Scientist: The binder covers a mostly loop-built surface, with a short helical stretch, on an SbsA Ig-like domain-containing protein from bacteria.

The target sequence is MRRVTVMLATLACGLIGAAARADEITLDAVPPVVVKTVPEAGAGDVEASLTEIKVTFSKDMEDASWSWVTLSKESYPKVDGKPKYLADKRTCALPVKLEAGKTYAVWVNSEKFGNFKDADGRSAVPYLLVFKTKK

The starting nanobody is QVQLQESGGGLVQAGGSLRLSCAASGYTLEDFEMGWYRQAPGKEREFVAAIANEFNTNYADSVKGRFTISRDNAKNTVYLQMNSLKPEDTAVYYCAAKRFLSGGSYYWGQGTQVTVSS

In silico complex, binder last:
């Protein structure tokens, strides 16, 4: 259930004036979903010189909380540093070292590991990022 | 074949600590999601903690903040550090392993008894 605090003072022009319908579906009322990745999911020509994999969510996320989960050892990229959220609070970057001519796969959350979550603790809907680097 | 050997169980007073170990042989831990489960008498086996890699851990709500799962790939061993133990933590603790990208069954250890006295 979405909570929007409505300030009720009739004289308070400075109060938050956003009215909330009790049953309205908003971006804040649902779990986060992946809206963009770098590289694009399914890309077949990614440069092996790419140093970060990025995921962007539909809403602001809890900082320092992520689940970049292994699909298989062979397809998981070599991690080259700690993940971090960008200033937009919606894009998390995973530093990587990629090899040419390889297929990579990374879960952004999974059923058991759901630490990509919003400020209310709602886990993002799991998403599988798959891409291939140039030969 | 994966073989899992638990150790470190025992009797401890409430508020105390124990460290469980799970030594794996046959395959390297890097290929597996590892976990700890527990079973008290007359109850179903329940999830305690899991680790997929150094960034990906998960804990049952009842142990979050008190228990820490970790792995040492060089020693092929997974650990469960149990702090602030309560009588409700009394159970047989099982190490479990599942290959990544697998719809198959877990491999289980034999279990180690943890008993927390009040």
């Amino acid at each position: 259930m979405r909570r929007v605090t409505v300030m009720l003072a009739t004289l308070a022009c400075g109060l938050i004036g956003a009215a909330a319908r009790a049953d309205e579906i908003t971006l804040d009322a649902v779990p986060p979903v992946v809206v963009k990745t770098v590289p694009e999911a399914g890309a077949g020509d990614v440069e092996a010189s790419l140093t970060e994999i990025k995921v962007t969510f539909s809403k602001d996320m809890e900082d320092a909380s992520w689940s970049w989960v292994t699909l298989s050892k062979e397809s998981y990229p070599k991690v080259d540093g700690k993940p971090k959220y960008l200033a937009d609070k919606r894009t998390c970057a995973l530093p990587v070292k990629l090899e040419a001519g390889k297929t990579y796969a990374v879960w952004v959350n999974s059923e058991k590991f759901g630490n990509f979550k919003d400020a209310d603790g709602r886990s993002a809907v799991p998403y599988l990022l798959v891409f291939k680097t140039k030969k | 074949q994966v073989q899992l050997q638990e150790s470190g169980g025992g009797l401890v007073q409430a508020g105390g600590s124990l460290r469980l170990s799970c030594a794996a042989s046959g395959y390297t831990l890097e290929d597996f999601e590892m976990g700890w489960y527990r079973q008290a008498p007359g109850k179903e086996r329940e999830f305690v903690a899991a680790i997929a890699n150094e960034f990906n851990t998960n804990y049952a709500d009842s142990v979050k903040g008190r228990f820490t799962i970790s792995r040492d790939n060089a020693k092929n061993t997974v650990y469960l550090q149990m702090n602030s133990l309560k009588p409700e933590d009394t159970a047989v603790y099982y190490c479990a392993a599942k290959r990544f990208l697998s719809g198959g069954s877990y491999y289980w250890g034999q279990g180690t008894q943890v008993t927390v006295s009040s």

Colleague: Numbering runs sequentially along each chain. All structures and binding changes here are computed, with no measurement to confirm them. The starting design has no reliably predicted placement on the target.

Scientist: Does the nanobody's predicted binding hold up under T57V+N58L+F100L+Y106I?

Colleague: No, it's reduced. These swaps put aliphatic side chains into CDR2 and CDR3, but neither version docks convincingly, so contacts can't explain the drop.

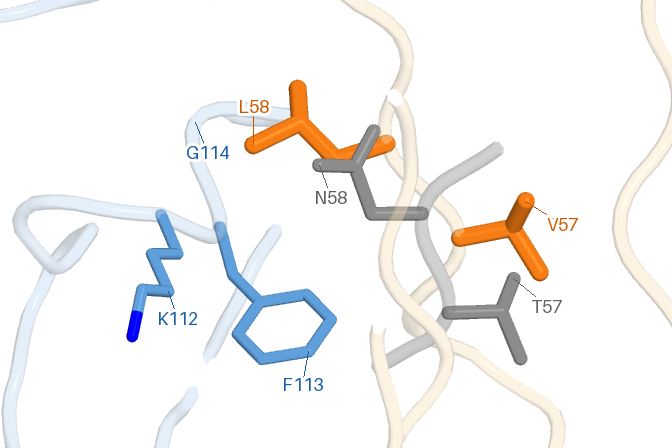
N58L and T57V with target K112, F113 and G114; old side chains are gray, new ones orange and target residues blue. Here and below, any dashes link polar atoms that lie close in one sampled model; only those that persist from model to model count as bonds in the text.

Scientist: Is A50F+F55L+N56L+T57W an upgrade over the start?

Colleague: No, it's a predicted downgrade. CDR2 becomes bulkier and greasier overall, yet finds no definite place on the target.

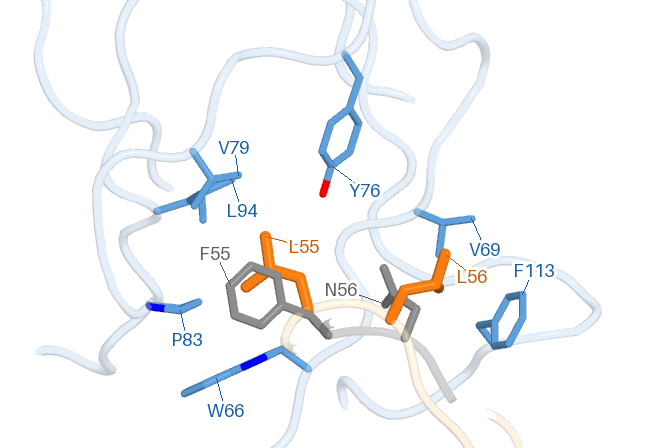
N56L and F55L with target W66, V69, Y76 and F113.

Scientist: How would you classify I51F+N53Y+F55S+N56F?

Colleague: Detrimental to modelled affinity. CDR2 gains three aromatic rings and loses one, with no dependable contacts to interpret.

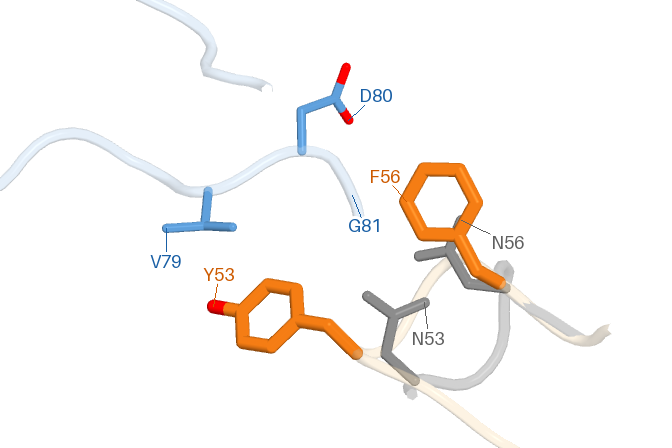
N56F and N53Y, superimposed, with target V79, D80 and G81.

Scientist: Does binding hold up with A52V+F55Y?

Colleague: No, it's predicted to fall. Adding a branched side chain and a hydroxyl to CDR2 leaves the placement uncertain, so the start remains the incumbent.

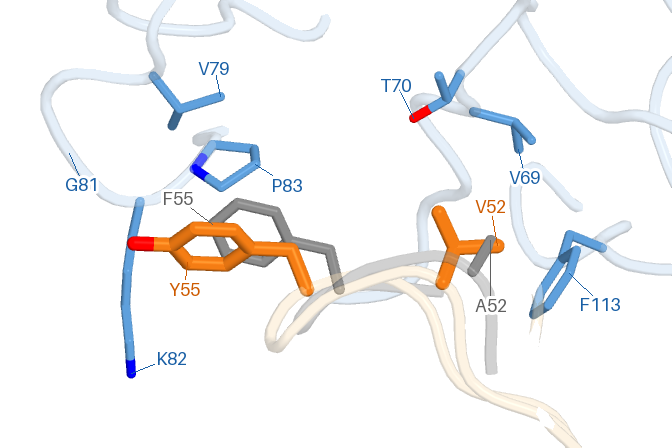
F55Y and A52V with target V69, T70, V79 and P83.

Scientist: Is L29I+F55D+N56Y+Y106I an upgrade?

Colleague: Yes, a large predicted upgrade, and the new incumbent. A definite pose emerges. The binder's Y56, in CDR2, rests against target W66, S67, W68, V69 and F113 and hydrogen-bonds to the W68 backbone. A ring with a polar tip suits such a hydrophobic patch with exposed backbone. The binder's I29, D55 and I106 make no lasting contact, which points toward Y56, though this round doesn't isolate it.

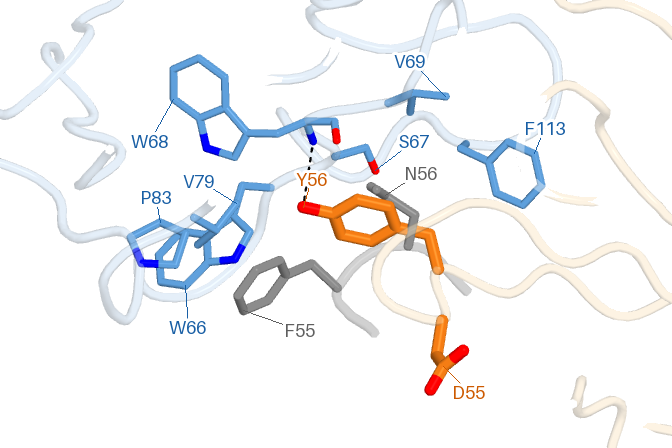
N56Y and F55D with target W66, S67, W68, V69 and F113.

Scientist: How do you classify A52V+D55Y+Y56G+G103R?

Colleague: Enhancing, by prediction, so all four carry forward. The pose shifts. The binder's G56 only grazes the target, while Y55 lies against target W66, W68, V79, K82 and P83 and hydrogen-bonds to W68, backbone to backbone. The binder's V52 keeps alanine's contact with target F113, adding V69 and a backbone hydrogen bond to T70. R103, in CDR3, makes no steady contact.

Elsewhere, binder N53 gains a hydrogen bond to target T70 but leaves V69, and binder T57 gains a backbone bond to N115. In CDR1, E30 loses its salt bridge to target K73, while D31 loses its bond to that residue's backbone and sits near the like-charged E74.

Scientist: But V52 and Y55 also appear in round four.

Colleague: Yes, so their value seems to depend on the rest of the binder. Perhaps glycine at 56 lets the loop bend into place.

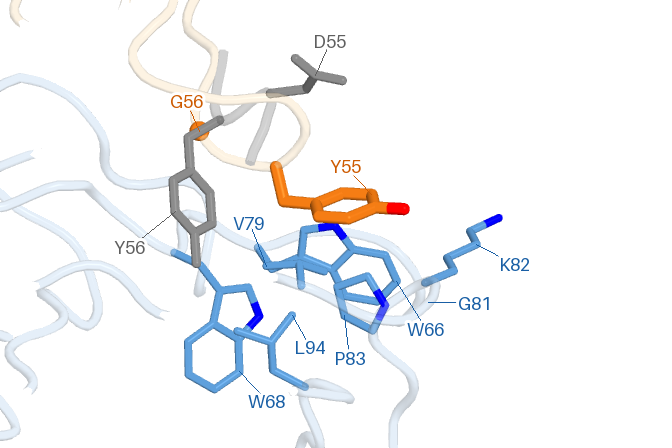
D55Y and Y56G, superimposed, with target W66, W68, V79, K82 and P83.

Scientist: Is binding preserved with V52P+Y55W+F100L+L101F?

Colleague: No, it's predicted to drop sharply, and the pose becomes unreliable. Two CDR2 contact residues change along with CDR3's F100, which lies against target T70 and S72 in the incumbent, and L101, which meets L71. Any of the four could be responsible.

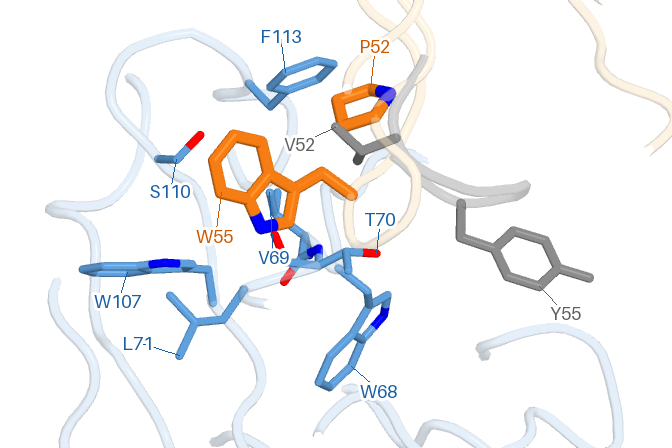
Y55W and V52P, laid onto the earlier pose, with target W68, V69, T70 and F113.

Scientist: Is T57I+N58I an upgrade over the incumbent?

Colleague: Yes, it's a predicted upgrade and becomes the incumbent. Binder position 57 keeps its hydrogen bond to target N115, which uses the binder's backbone. Position 58 gives up asparagine's bond to the target K112 backbone, and isoleucine nestles against both K112 and F113. A lysine's hydrocarbon stem and a phenyl ring plausibly suit a nonpolar partner. Binder E30 also regains its salt bridge to target K73, and F100 reaches L71, so the gain may be shared.

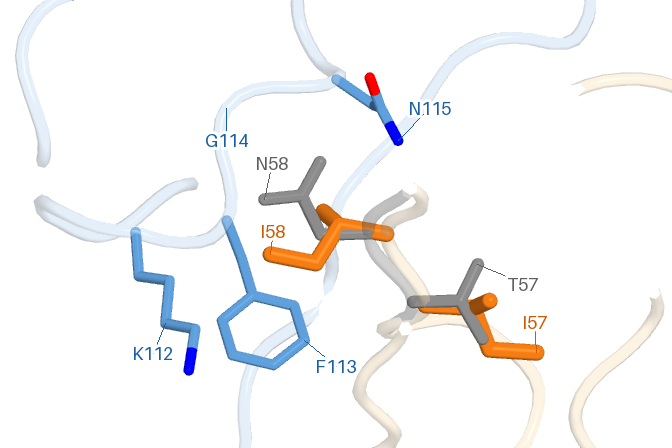
N58I and T57I with target K112, F113, G114 and N115.

Scientist: What is the effect of V52I+N53V?

Colleague: Strongly detrimental in the prediction, with no trustworthy pose left. The incumbent's N53 hydrogen-bonds to target T70, Y76 and the W68 backbone, and valine's side chain can't make such bonds. Isoleucine at 52 might also crowd target V69 and F113.

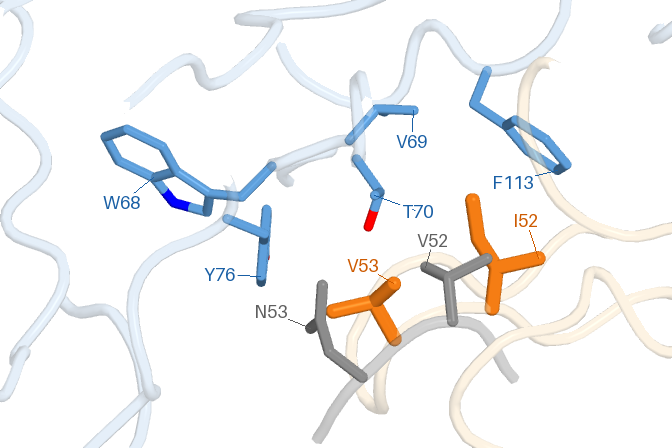
N53V and V52I with target W68, V69, T70, Y76 and F113.

Scientist: Does binding survive N53I+F100G?

Colleague: No, it's heavily reduced in the model, and the placement is lost. The binder again gives up the amide at 53, along with the ring that covers target T70, L71 and S72. Either loss could matter.

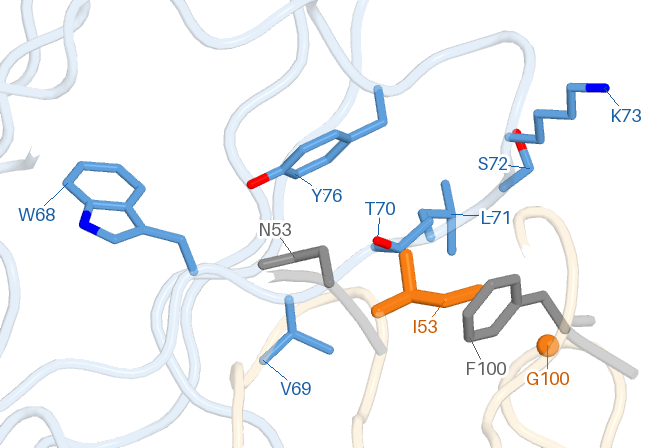
F100G and N53I, laid onto the earlier pose, with target T70, L71, S72 and Y76.

Scientist: Is V52P+Y55W an upgrade?

Colleague: No, it's a large predicted downgrade. This pair unsettles the pose even without round seven's CDR3 swaps. Proline restricts the backbone where binder V52 bonds to target T70, and tryptophan may be too large for the spot Y55 fills. The two effects can't be separated.

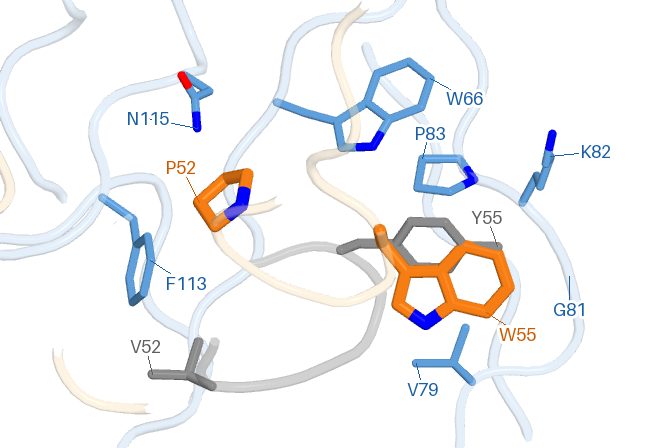
Y55W and V52P with target W66, V79, K82, P83 and F113.

Scientist: How would you class E30R+L101I?

Colleague: Strongly detrimental to predicted affinity, with no clear docking. Arginine puts a positive charge where binder E30 pairs with target K73, so repulsion is plausible. Isoleucine's branching could also disturb the fit of binder 101 against target L71.

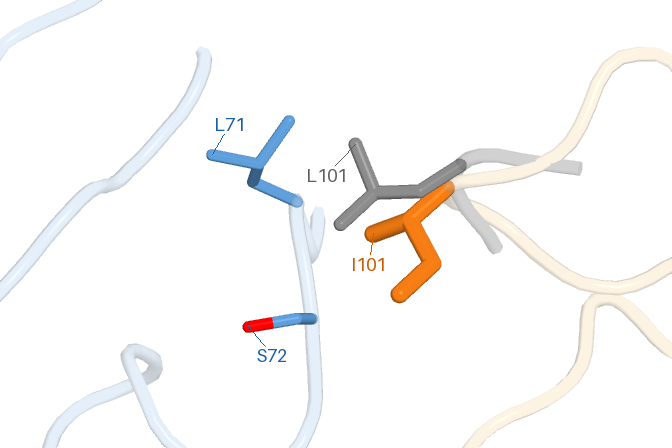
L101I, laid onto the earlier pose, with target L71 and S72.

Scientist: Is binding preserved with A50L+I57F+I58V+L101Y?

Colleague: No, the prediction is much weaker and the pose uncertain. Binder A50 already touches target F113, so leucine may not fit, while valine at 58 offers K112 and F113 less surface. The new rings at 57 and 101, beside target N115 and L71, are suspects too.

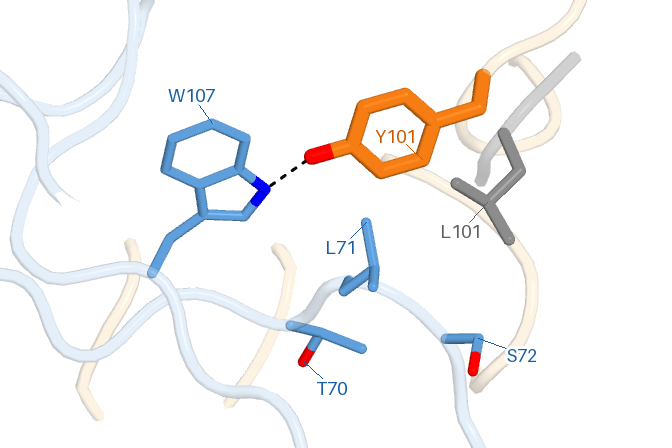
L101Y with target T70, L71, S72 and W107.

Scientist: Does T28W+A50F+N53D+I57V improve on the incumbent?

Colleague: No, it's a steep predicted downgrade, without a settled pose. Binder T28 only brushes target K73, and valine at 57 could keep the backbone bond. I would suspect the bulk at 50, or aspartate at 53, which adds charge and can't donate side-chain hydrogen bonds as asparagine does.

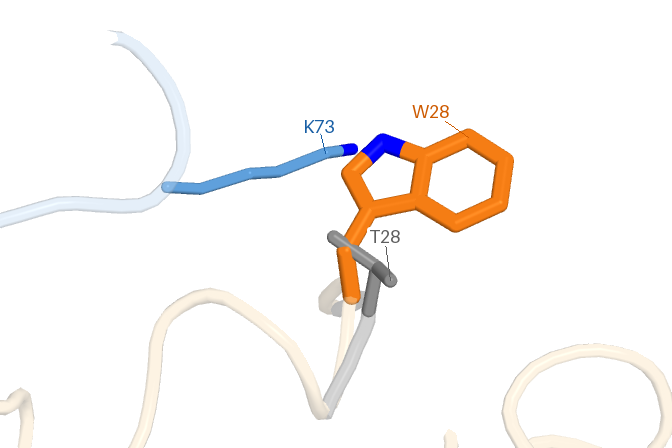
T28W, laid onto the earlier pose, with target K73.

Scientist: And the effect of N53A+I58P+F100L+L101T?

Colleague: Strongly detrimental, as computed, with the placement again in doubt. The binder loses the amide at 53, stiffens its backbone beside target K112 and F113, and shrinks both CDR3 side chains that meet L71. No single cause stands out.

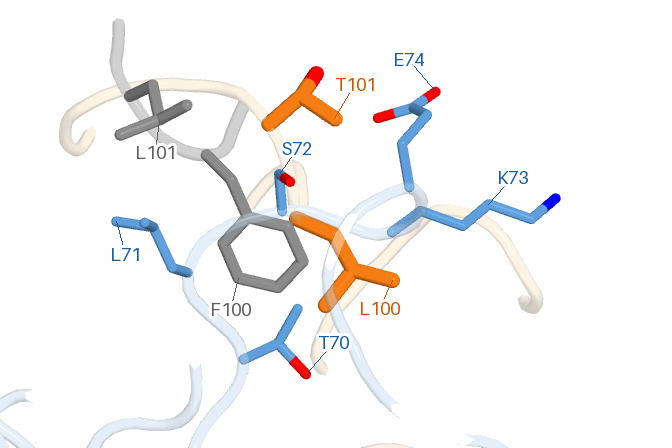
F100L and L101T with target T70, L71, S72 and K73.

Scientist: Which design comes out best overall?

Colleague: The one from round eight, which differs from the start by L29I+A52V+F55Y+N56G+T57I+N58I+G103R+Y106I. It has a confidently modelled interface and far better predicted binding.

Its sequence is QVQLQESGGGLVQAGGSLRLSCAASGYTIEDFEMGWYRQAPGKEREFVAAIVNEYGIIYADSVKGRFTISRDNAKNTVYLQMNSLKPEDTAVYYCAAKRFLSRGSIYWGQGTQVTVSS

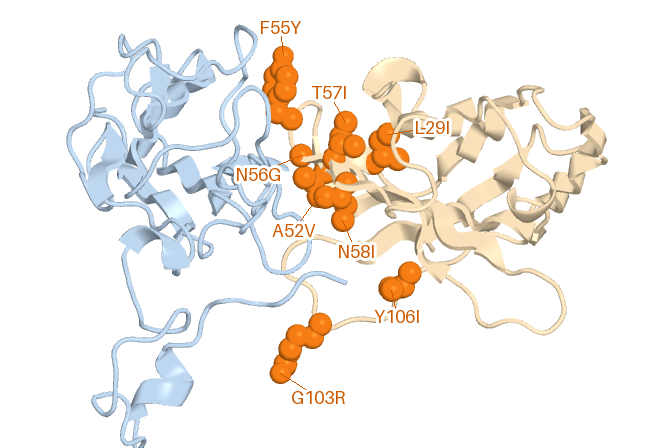
The final complex, with the target pale blue, the binder pale orange and side chains that differ from the start as orange spheres.

Scientist: So what does this target want from a binder?

Colleague: The predictions favor an interface led by CDR2: tyrosine at 55 against target W66, W68 and V79 to P83, followed by glycine, and asparagine at 53 bonding to W68, T70 and Y76. They favor compact nonpolar residues around target F113, namely alanine at 50, valine at 52 and isoleucine at 58, with backbone bonds from binder 52 and 57 to target T70 and N115.

In CDR3, hydrophobic F100 and L101 cover target T70 to S72. The target's lysines take acidic partners, binder E30 for K73 and E33 for K112, with framework Y37 and F47 also meeting K112.

The predictions argue against replacing N53, enlarging 50, reversing the charge at 30, shrinking F100 or putting proline at 52 or 58. Each comes with other swaps, so these cautions are inferences.